The target is an ester cyclase from a Chloroflexota bacterium, possibly one domain of a larger protein. The site is a stretch of beta strands and adjoining loops, where nonpolar side chains lie among charged ones. The binder is a helical miniprotein of 81 residues.

Target sequence: MSATNKEIARRFYEEVENQGRLDLIDELIAPDFRDVFNSSAFGPAVGREGIRNLVINLRKRPDFHIEIEDLIAEDDKVVMRMPRGVEVLRIVNGRIAERWVIIDRSPHPA

Starting binder: MEEGFSRMERIIAEAVIRQIERDPYHRRFIIRLAKALPRLDFSEEEVERIAAYVEAHAPPRDRKRAEEFARELREAYRELQ

Backbone model:
């Protein structure tokens, strides 16, 4: 279970975000997906369309790359650590349903 | 294993400390983060371990903000009960 959730998360970061495989979004992202917290300039995202648009915008940056330093799955949660921050995912029925983005970037007004 | 504090909890707590350090003037962000974390459906024990770690390990210059975060996190958890 948690090993499967780790692979779902890895595929989202590596295949969708790093490689641009937007065709995988329906497989990996829940239709009712929501960013519960997002401190980055590119969120919050809502739904599959929100994720699609967010990934398109992220990938416009020439230096965009998710470097996974740690990927830890426990129960329905996966935490991903990268140099500039941490993301936490909650996976429901095999798809990413909620996300917390704690990125060390410019603060966003609430 | 040690103190019951998981690697996942530690990674999250350290990210909070870094966010506090990087945004000392935007109290609203820190409070929003504290209110959002209980929605991860952590147990009471997990929430307390994260709060205590942030209080104990934030640099001295961030201590008041770390205490405020920990207080808000504990309160937000109780409000979800």
């Amino acid at each position: 279970m948690s090993a499967t959730n780790k692979e779902i998360a890895r595929r989202f970061y590596e295949e969708v975000e790093n490689q641009g495989r937007l065709d995988l979004i329906d497989e990996l992202i829940a239709p009712d997906f929501r960013d519960v917290f997002n401190s980055s300039a590119f969120g919050p995202a809502v739904g599959r369309e929100g994720i699609r648009n967010l990934v398109i915008n992220l990938r416009k940056r020439p230096d965009f790359h998710i470097e996974i330093e740690d990927l830890i799955a426990e129960d329905d949660k996966v935490v991903m650590r990268m140099p500039r921050g941490v993301e936490v995912l909650r996976i429901v029925n095999g798809r990413i349903a909620e996300r917390w983005v704690i990125i060390d970037r410019s603060p966003h007004p609430a | 294993m040690e103190e019951g504090f998981s690697r996942m909890e530690r990674i999250i707590a350290e990210a909070v400390i870094r966010q506090i350090e990087r945004d000392p003037y935007h109290r609203r962000f820190i409070i929003r983060l504290a209110k959002a974390l209980p929605r991860l459906d952590f147990s009471e024990e997990e929430v307390e371990r994260i709060a205590a770690y942030v209080e104990a390990h934030a640099p001295p210059r961030d201590r008041k903000r770390a205490e405020e975060f920990a207080r808000e996190l504990r309160e937000a958890y109780r409000e979800l009960q």

Every structure and outcome here is computed rather than measured, with each effect judged by comparing predicted interfaces. Each candidate is built on the best design so far, the working design, and compared with it.

The first candidate, Phe29→Trp in the binder's second helix, is computed to be about neutral. Either ring rests against the target's Phe37 and Ser39, and binder Val16 picks up a contact with target Trp100. There seems to be room for a larger ring but no reward for it, so Phe29 stays.

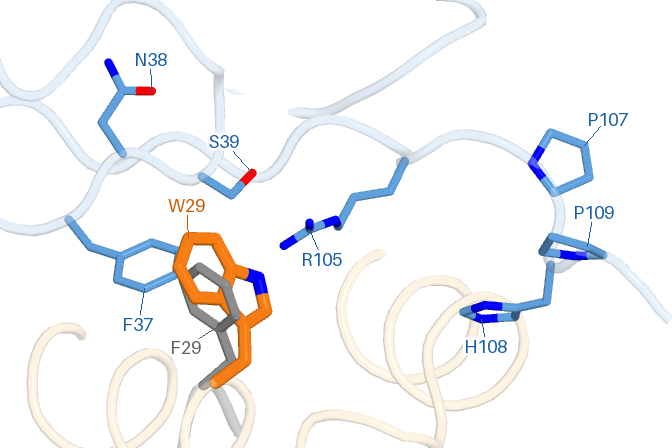
Phe29→Trp near target Phe37 and Ser39, with the old side chain in gray, the new one in orange and target residues in blue. Each close-up shows one of several predicted models, with close polar atoms joined by dashes; the text counts only contacts that most of the models share.

Ala15→Ser, in the first helix, also makes little computed difference. Serine touches the target's Val86 just as alanine does, suggesting that a small side chain fits with or without a hydroxyl. The alanine is kept.

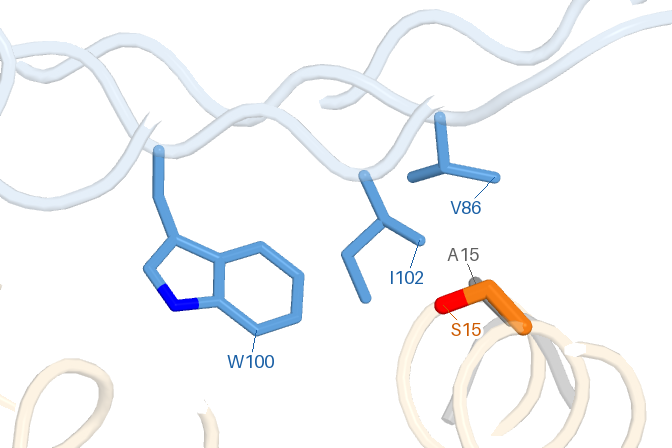
Ala15→Ser with target Val86, Trp100 and Ile102.

One turn earlier, Ile11→Asn is computed to be unfavorable. Isoleucine lies against the target's Asp70, Val79, Arg81 and Val86. Asparagine hydrogen-bonds to Asp70 and Arg81 but leaves the valines, although binder Ile12 now reaches Val79. The new bonds probably fail to repay the cost of drawing a polar group out of water beside a greasy surface.

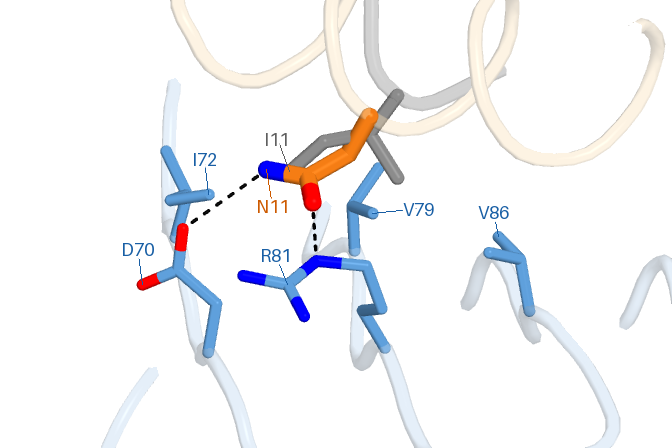
Ile11→Asn among target Asp70, Val79, Arg81 and Val86.

For Phe42→His, in the loop after the second helix, the computed effect is strongly unfavorable. Phenylalanine leans on the target's Lys77, whose long hydrocarbon stem can partner a nonpolar ring. With histidine, the binder cannot be placed reliably, so any explanation is tentative, but a more polar ring may suit that stem poorly.

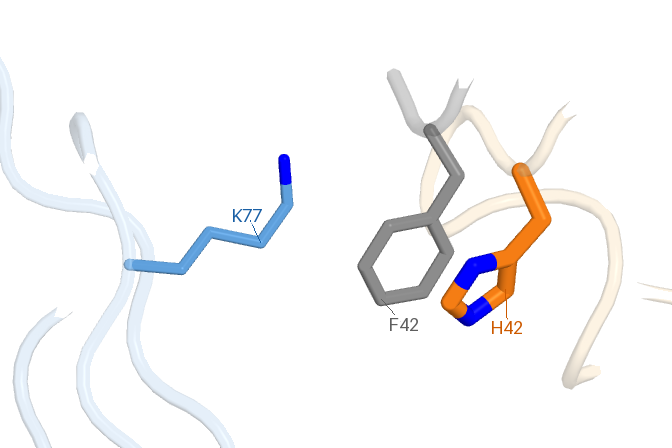
Phe42→His beside target Lys77.

The next candidate combines Ser6→Thr, Ala15→Tyr and Arg39→Leu, and is computed to be unfavorable. Where serine only grazes the target's Glu74, threonine hydrogen-bonds to it. Tyrosine keeps the contact with Val86, reaches Gly85 and Ile102, and hydrogen-bonds to Asp104 and nearby target backbone. Leucine takes over arginine's contact with target Val36. These richer contacts don't explain the decline, and no single swap can be blamed.

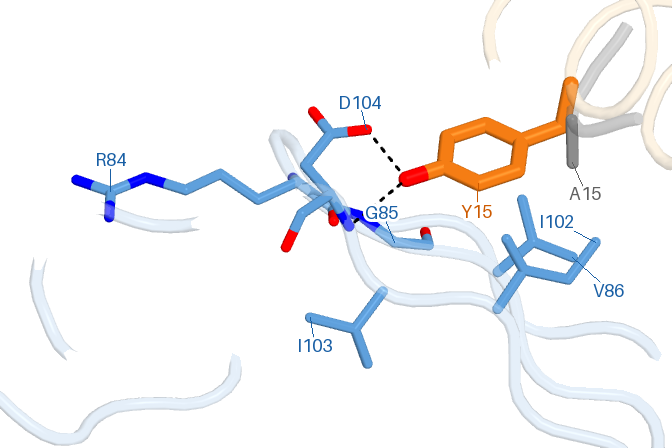
Ala15→Tyr with target Gly85, Val86, Ile102 and Asp104.

Arg7→Gly comes out roughly neutral in the computation. Arginine in the first helix forms a salt bridge with the target's Asp70 and lies against Ile72, while glycine hardly reaches the surface. That bridge apparently adds little, as is common when water competes for the charges. Arg7 remains.

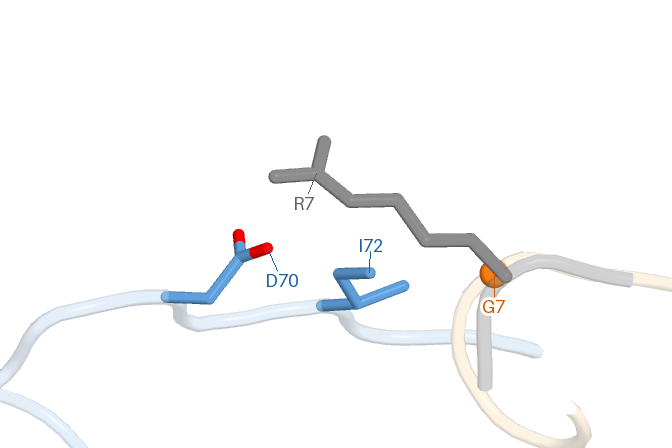
Arg7→Gly near target Asp70 and Ile72.

Back in the loop, Phe42→Tyr is computed to be unfavorable. The ring still rests on the target's Lys77. Elsewhere, binder Ala36 gains contact with target Val36, and binder Ile11 loses target Asp70. Those shifts offer no clear cause, but both tyrosine and histidine add polarity, hinting that this position prefers a plain hydrocarbon ring.

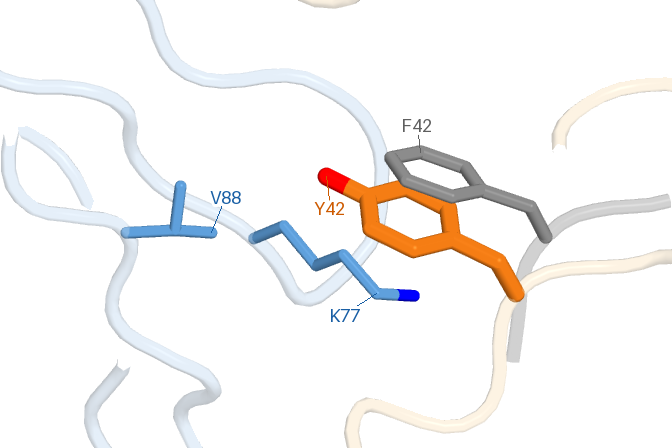
Phe42→Tyr with target Lys77 and Val88.

Met8→Leu, in the first helix, is computed to be favorable. Both side chains nestle against the target's Glu74, Lys77, Val78 and Val79, and the candidate gains a backbone hydrogen bond between binder Leu33 and target Trp100. Leucine may fill the same space with less flexibility to give up on binding. This becomes the working design.

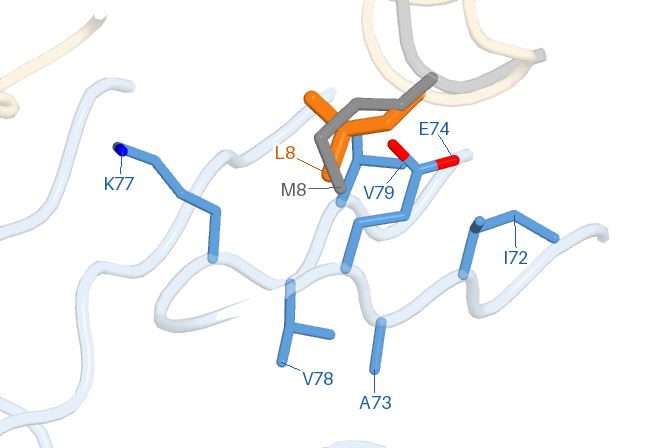
Met8→Leu against target Glu74, Lys77, Val78 and Val79.

Together, Leu8→Ile, Leu33→Val and Phe42→Trp are computed to be highly unfavorable. Isoleucine trades the target's Val78 for Ile72. Valine, in the second helix, keeps leucine's contacts with target Phe37, Trp100 and Ile102 but loses the backbone hydrogen bond, and tryptophan stays on Lys77. Isoleucine and valine branch close to the backbone and suit helices less well than leucine, which could contribute, though the three effects can't be separated.

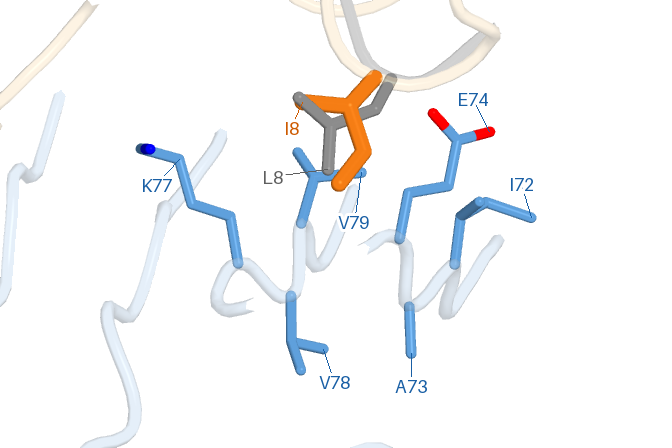
Leu8→Ile with target Ile72, Glu74, Lys77 and Val79.

A large unfavorable effect is computed for Leu40→Phe, at the end of the second helix. Leucine sits among the target's Val36, Lys77, Val88, Glu98 and Trp100, with a backbone hydrogen bond to Lys77. Phenylalanine adds contacts with Leu89 and Arg99, but that bond disappears, as does the one from binder Leu33 to Trp100. The ring is probably too bulky for the helix to seat well.

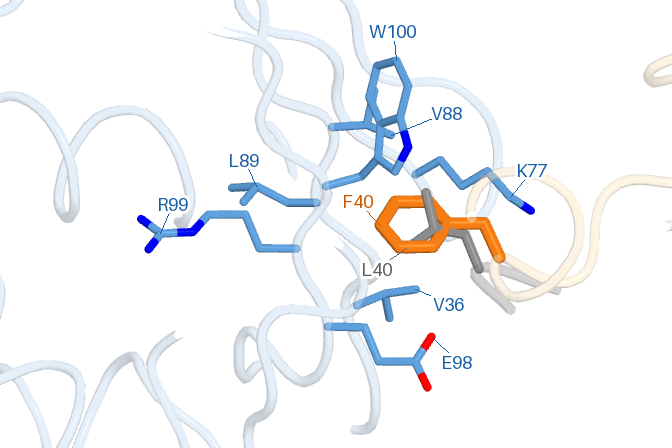
Leu40→Phe among target Val36, Lys77, Val88, Glu98 and Trp100.

Leu37→Met, a turn earlier, is also computed to be very unfavorable. Either residue touches the target's Trp100, but binder Leu33 again loses its backbone bond to that tryptophan. Leucine's shape may help hold the helix in position, though the contacts account only partly for so large a drop.

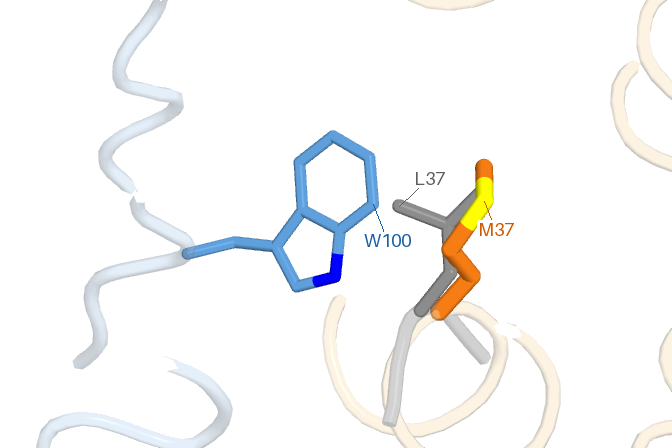
Leu37→Met beside target Trp100.

With Leu8→Glu, the computed outcome is sharply unfavorable. No dependable binding arrangement emerges, so there are no new contacts to read. Glutamate would put a negative charge against the target's Val78 and Val79 and near its acidic Glu74, a likely mismatch where leucine and methionine both fit.

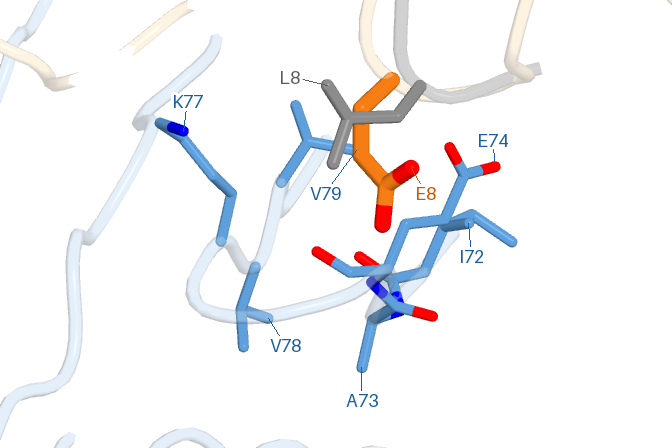
Leu8→Glu overlaid on the earlier design's pose, near target Glu74, Val78 and Val79.

A candidate carrying Leu33→Met, Leu37→Met and Leu40→Phe is computed to be strongly unfavorable. All three leucines touch the target's Trp100, and once they are replaced the binder's placement becomes uncertain. The swaps at 37 and 40 are each damaging alone, so this says little about methionine at 33.

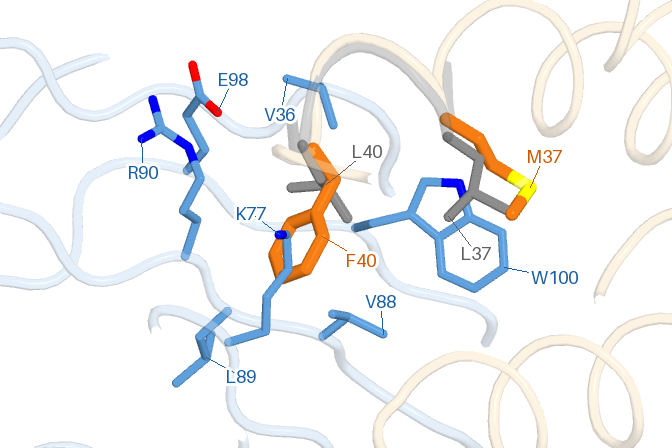
Leu40→Phe and Leu37→Met overlaid on the earlier design's pose, with target Val36, Val88 and Trp100.

Combining Gln19→Arg with Leu37→Met and Leu40→Phe gives another markedly unfavorable computed result. Arginine, in the first helix, keeps glutamine's contact with the target's Ile102 and adds a hydrogen bond to the backbone of Ile103. Methionine stays on Trp100, and phenylalanine spreads to Leu89, Arg90 and Arg99. However, the backbone bonds from binder positions 33 and 40 are lost, and binder Arg39 leaves target Val36. The two leucine replacements could explain the loss without implicating Arg19.

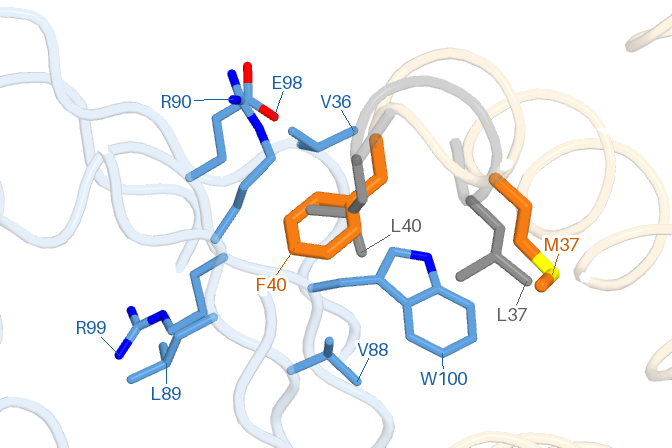
Leu40→Phe and Leu37→Met with target Val88, Leu89, Arg90 and Trp100.

Ile11→Arg is computed to be unfavorable by a wide margin. In the working design, isoleucine contacts the target's Val79, Arg81 and Val86, whereas the arginine candidate yields no trustworthy complex. A long positive side chain may be repelled by Arg81 and, like asparagine, be a poor neighbor for the valines.

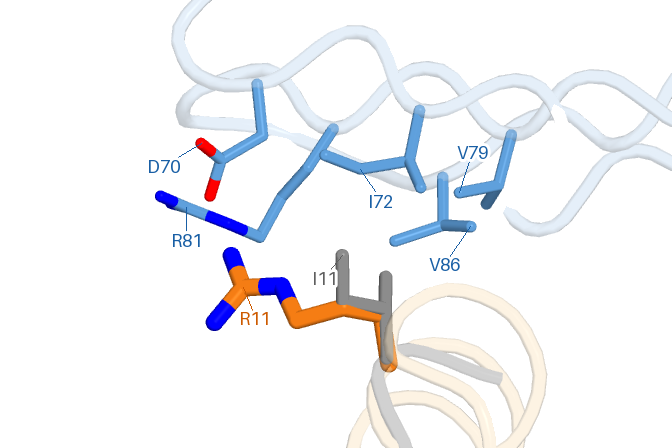
Ile11→Arg overlaid on the earlier design's pose, near target Val79, Arg81 and Val86.

In the second helix, Arg32→Asp proves heavily unfavorable in the computation. Arginine lies against the target's Phe37, and with aspartate the model finds no convincing placement. Arginine's long stem and flat, positive tip can both suit an aromatic ring, and a short acid presumably offers neither advantage.

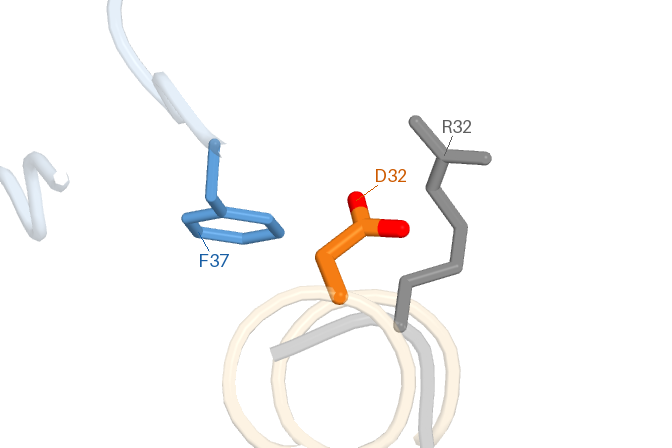
Arg32→Asp overlaid on the earlier design's pose, beside target Phe37.

The trio Ile11→Ala, Gln19→Arg and Leu33→Met is computed to be strongly favorable. Alanine gives up the target's Arg81 and Val86 and only brushes Ile72 and Val79, while binder Leu8 gains Ile72 and binder Ile12 gains Val79. Arginine keeps glutamine's contact with Ile102. Methionine preserves leucine's contacts with Phe37, Trp100 and Ile102, including the backbone bond to Trp100.

A small nonpolar residue at 11 may let its neighbors settle closer, but none of these swaps is tested alone, so the credit belongs to the set. All three enter the working design.

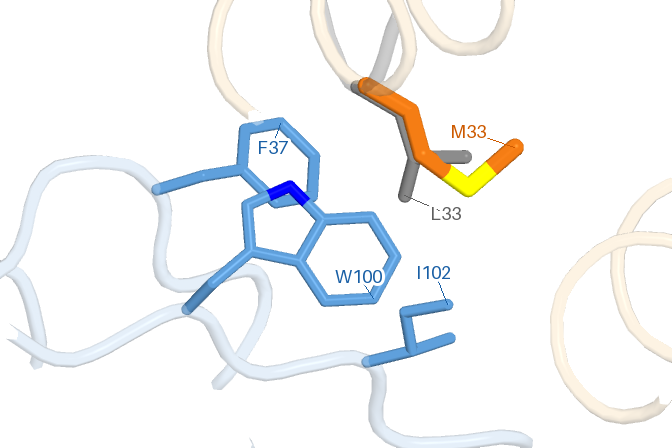
Leu33→Met against target Phe37, Trp100 and Ile102.

On this new background, Leu40→Phe is computed to be very unfavorable once more. The ring keeps leucine's partners and adds the target's Lys77, Leu89 and Arg90, and this time the backbone bond to Lys77 survives. Yet binder Leu8 loses target Ile72 and Val78, and binder Val16 loses Trp100. That points to excess bulk disturbing the wider fit, beyond any one hydrogen bond. Leu40 stays.

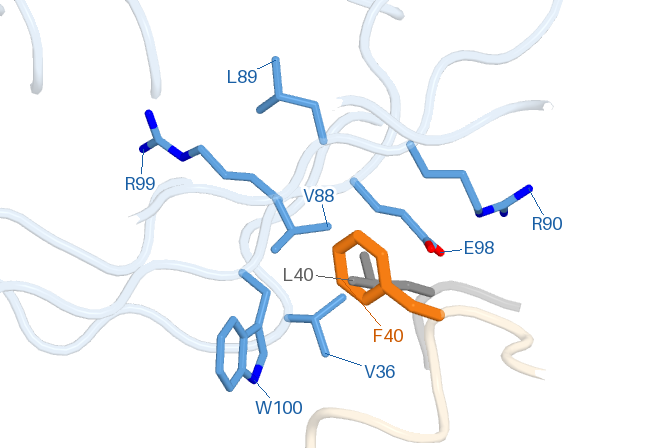
Leu40→Phe among target Val36, Val88, Leu89, Arg90 and Trp100.

The best design overall carries Met8→Leu, Ile11→Ala, Gln19→Arg and Leu33→Met. Its interface is predicted with confidence and is computed to be much more favorable than the starting one.

Final binder: MEEGFSRLERAIAEAVIRRIERDPYHRRFIIRMAKALPRLDFSEEEVERIAAYVEAHAPPRDRKRAEEFARELREAYRELQ

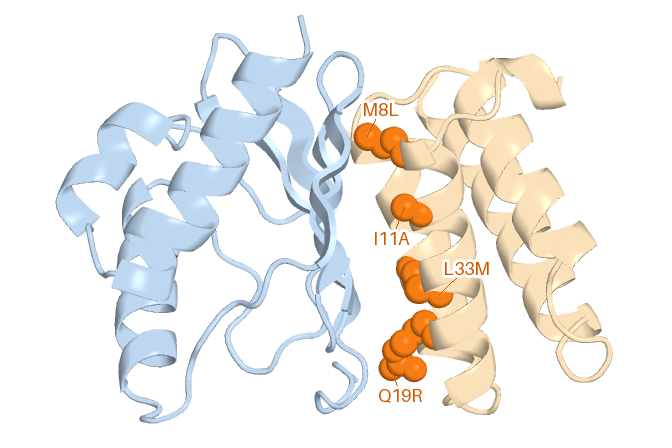
The final complex, with the target in pale blue, the binder in pale orange and side chains that differ from the start as orange spheres.

For this target, the predictions favor closely fitted nonpolar side chains on two helices. On the binder's first helix, they favor leucine at 8 against target Val78 and Val79, with Ile12 alongside. Alanine at 11 does well in company with Arg19 and Met33. On the second helix, Met33, Leu37 and Leu40 gather around target Trp100, and Arg32 covers target Phe37. The following loop does best with phenylalanine at 42, against target Lys77. Binder positions 7, 15 and 29 tolerate glycine, serine and tryptophan respectively, without gain.

The predictions disfavor acids at 8 and 32, polar or charged residues at 11, more polar rings at 42, methionine at 37 and phenylalanine at 40. Extra contacts and hydrogen bonds are no guarantee of a better computed interface here, where shape and a nonpolar fit appear to matter more.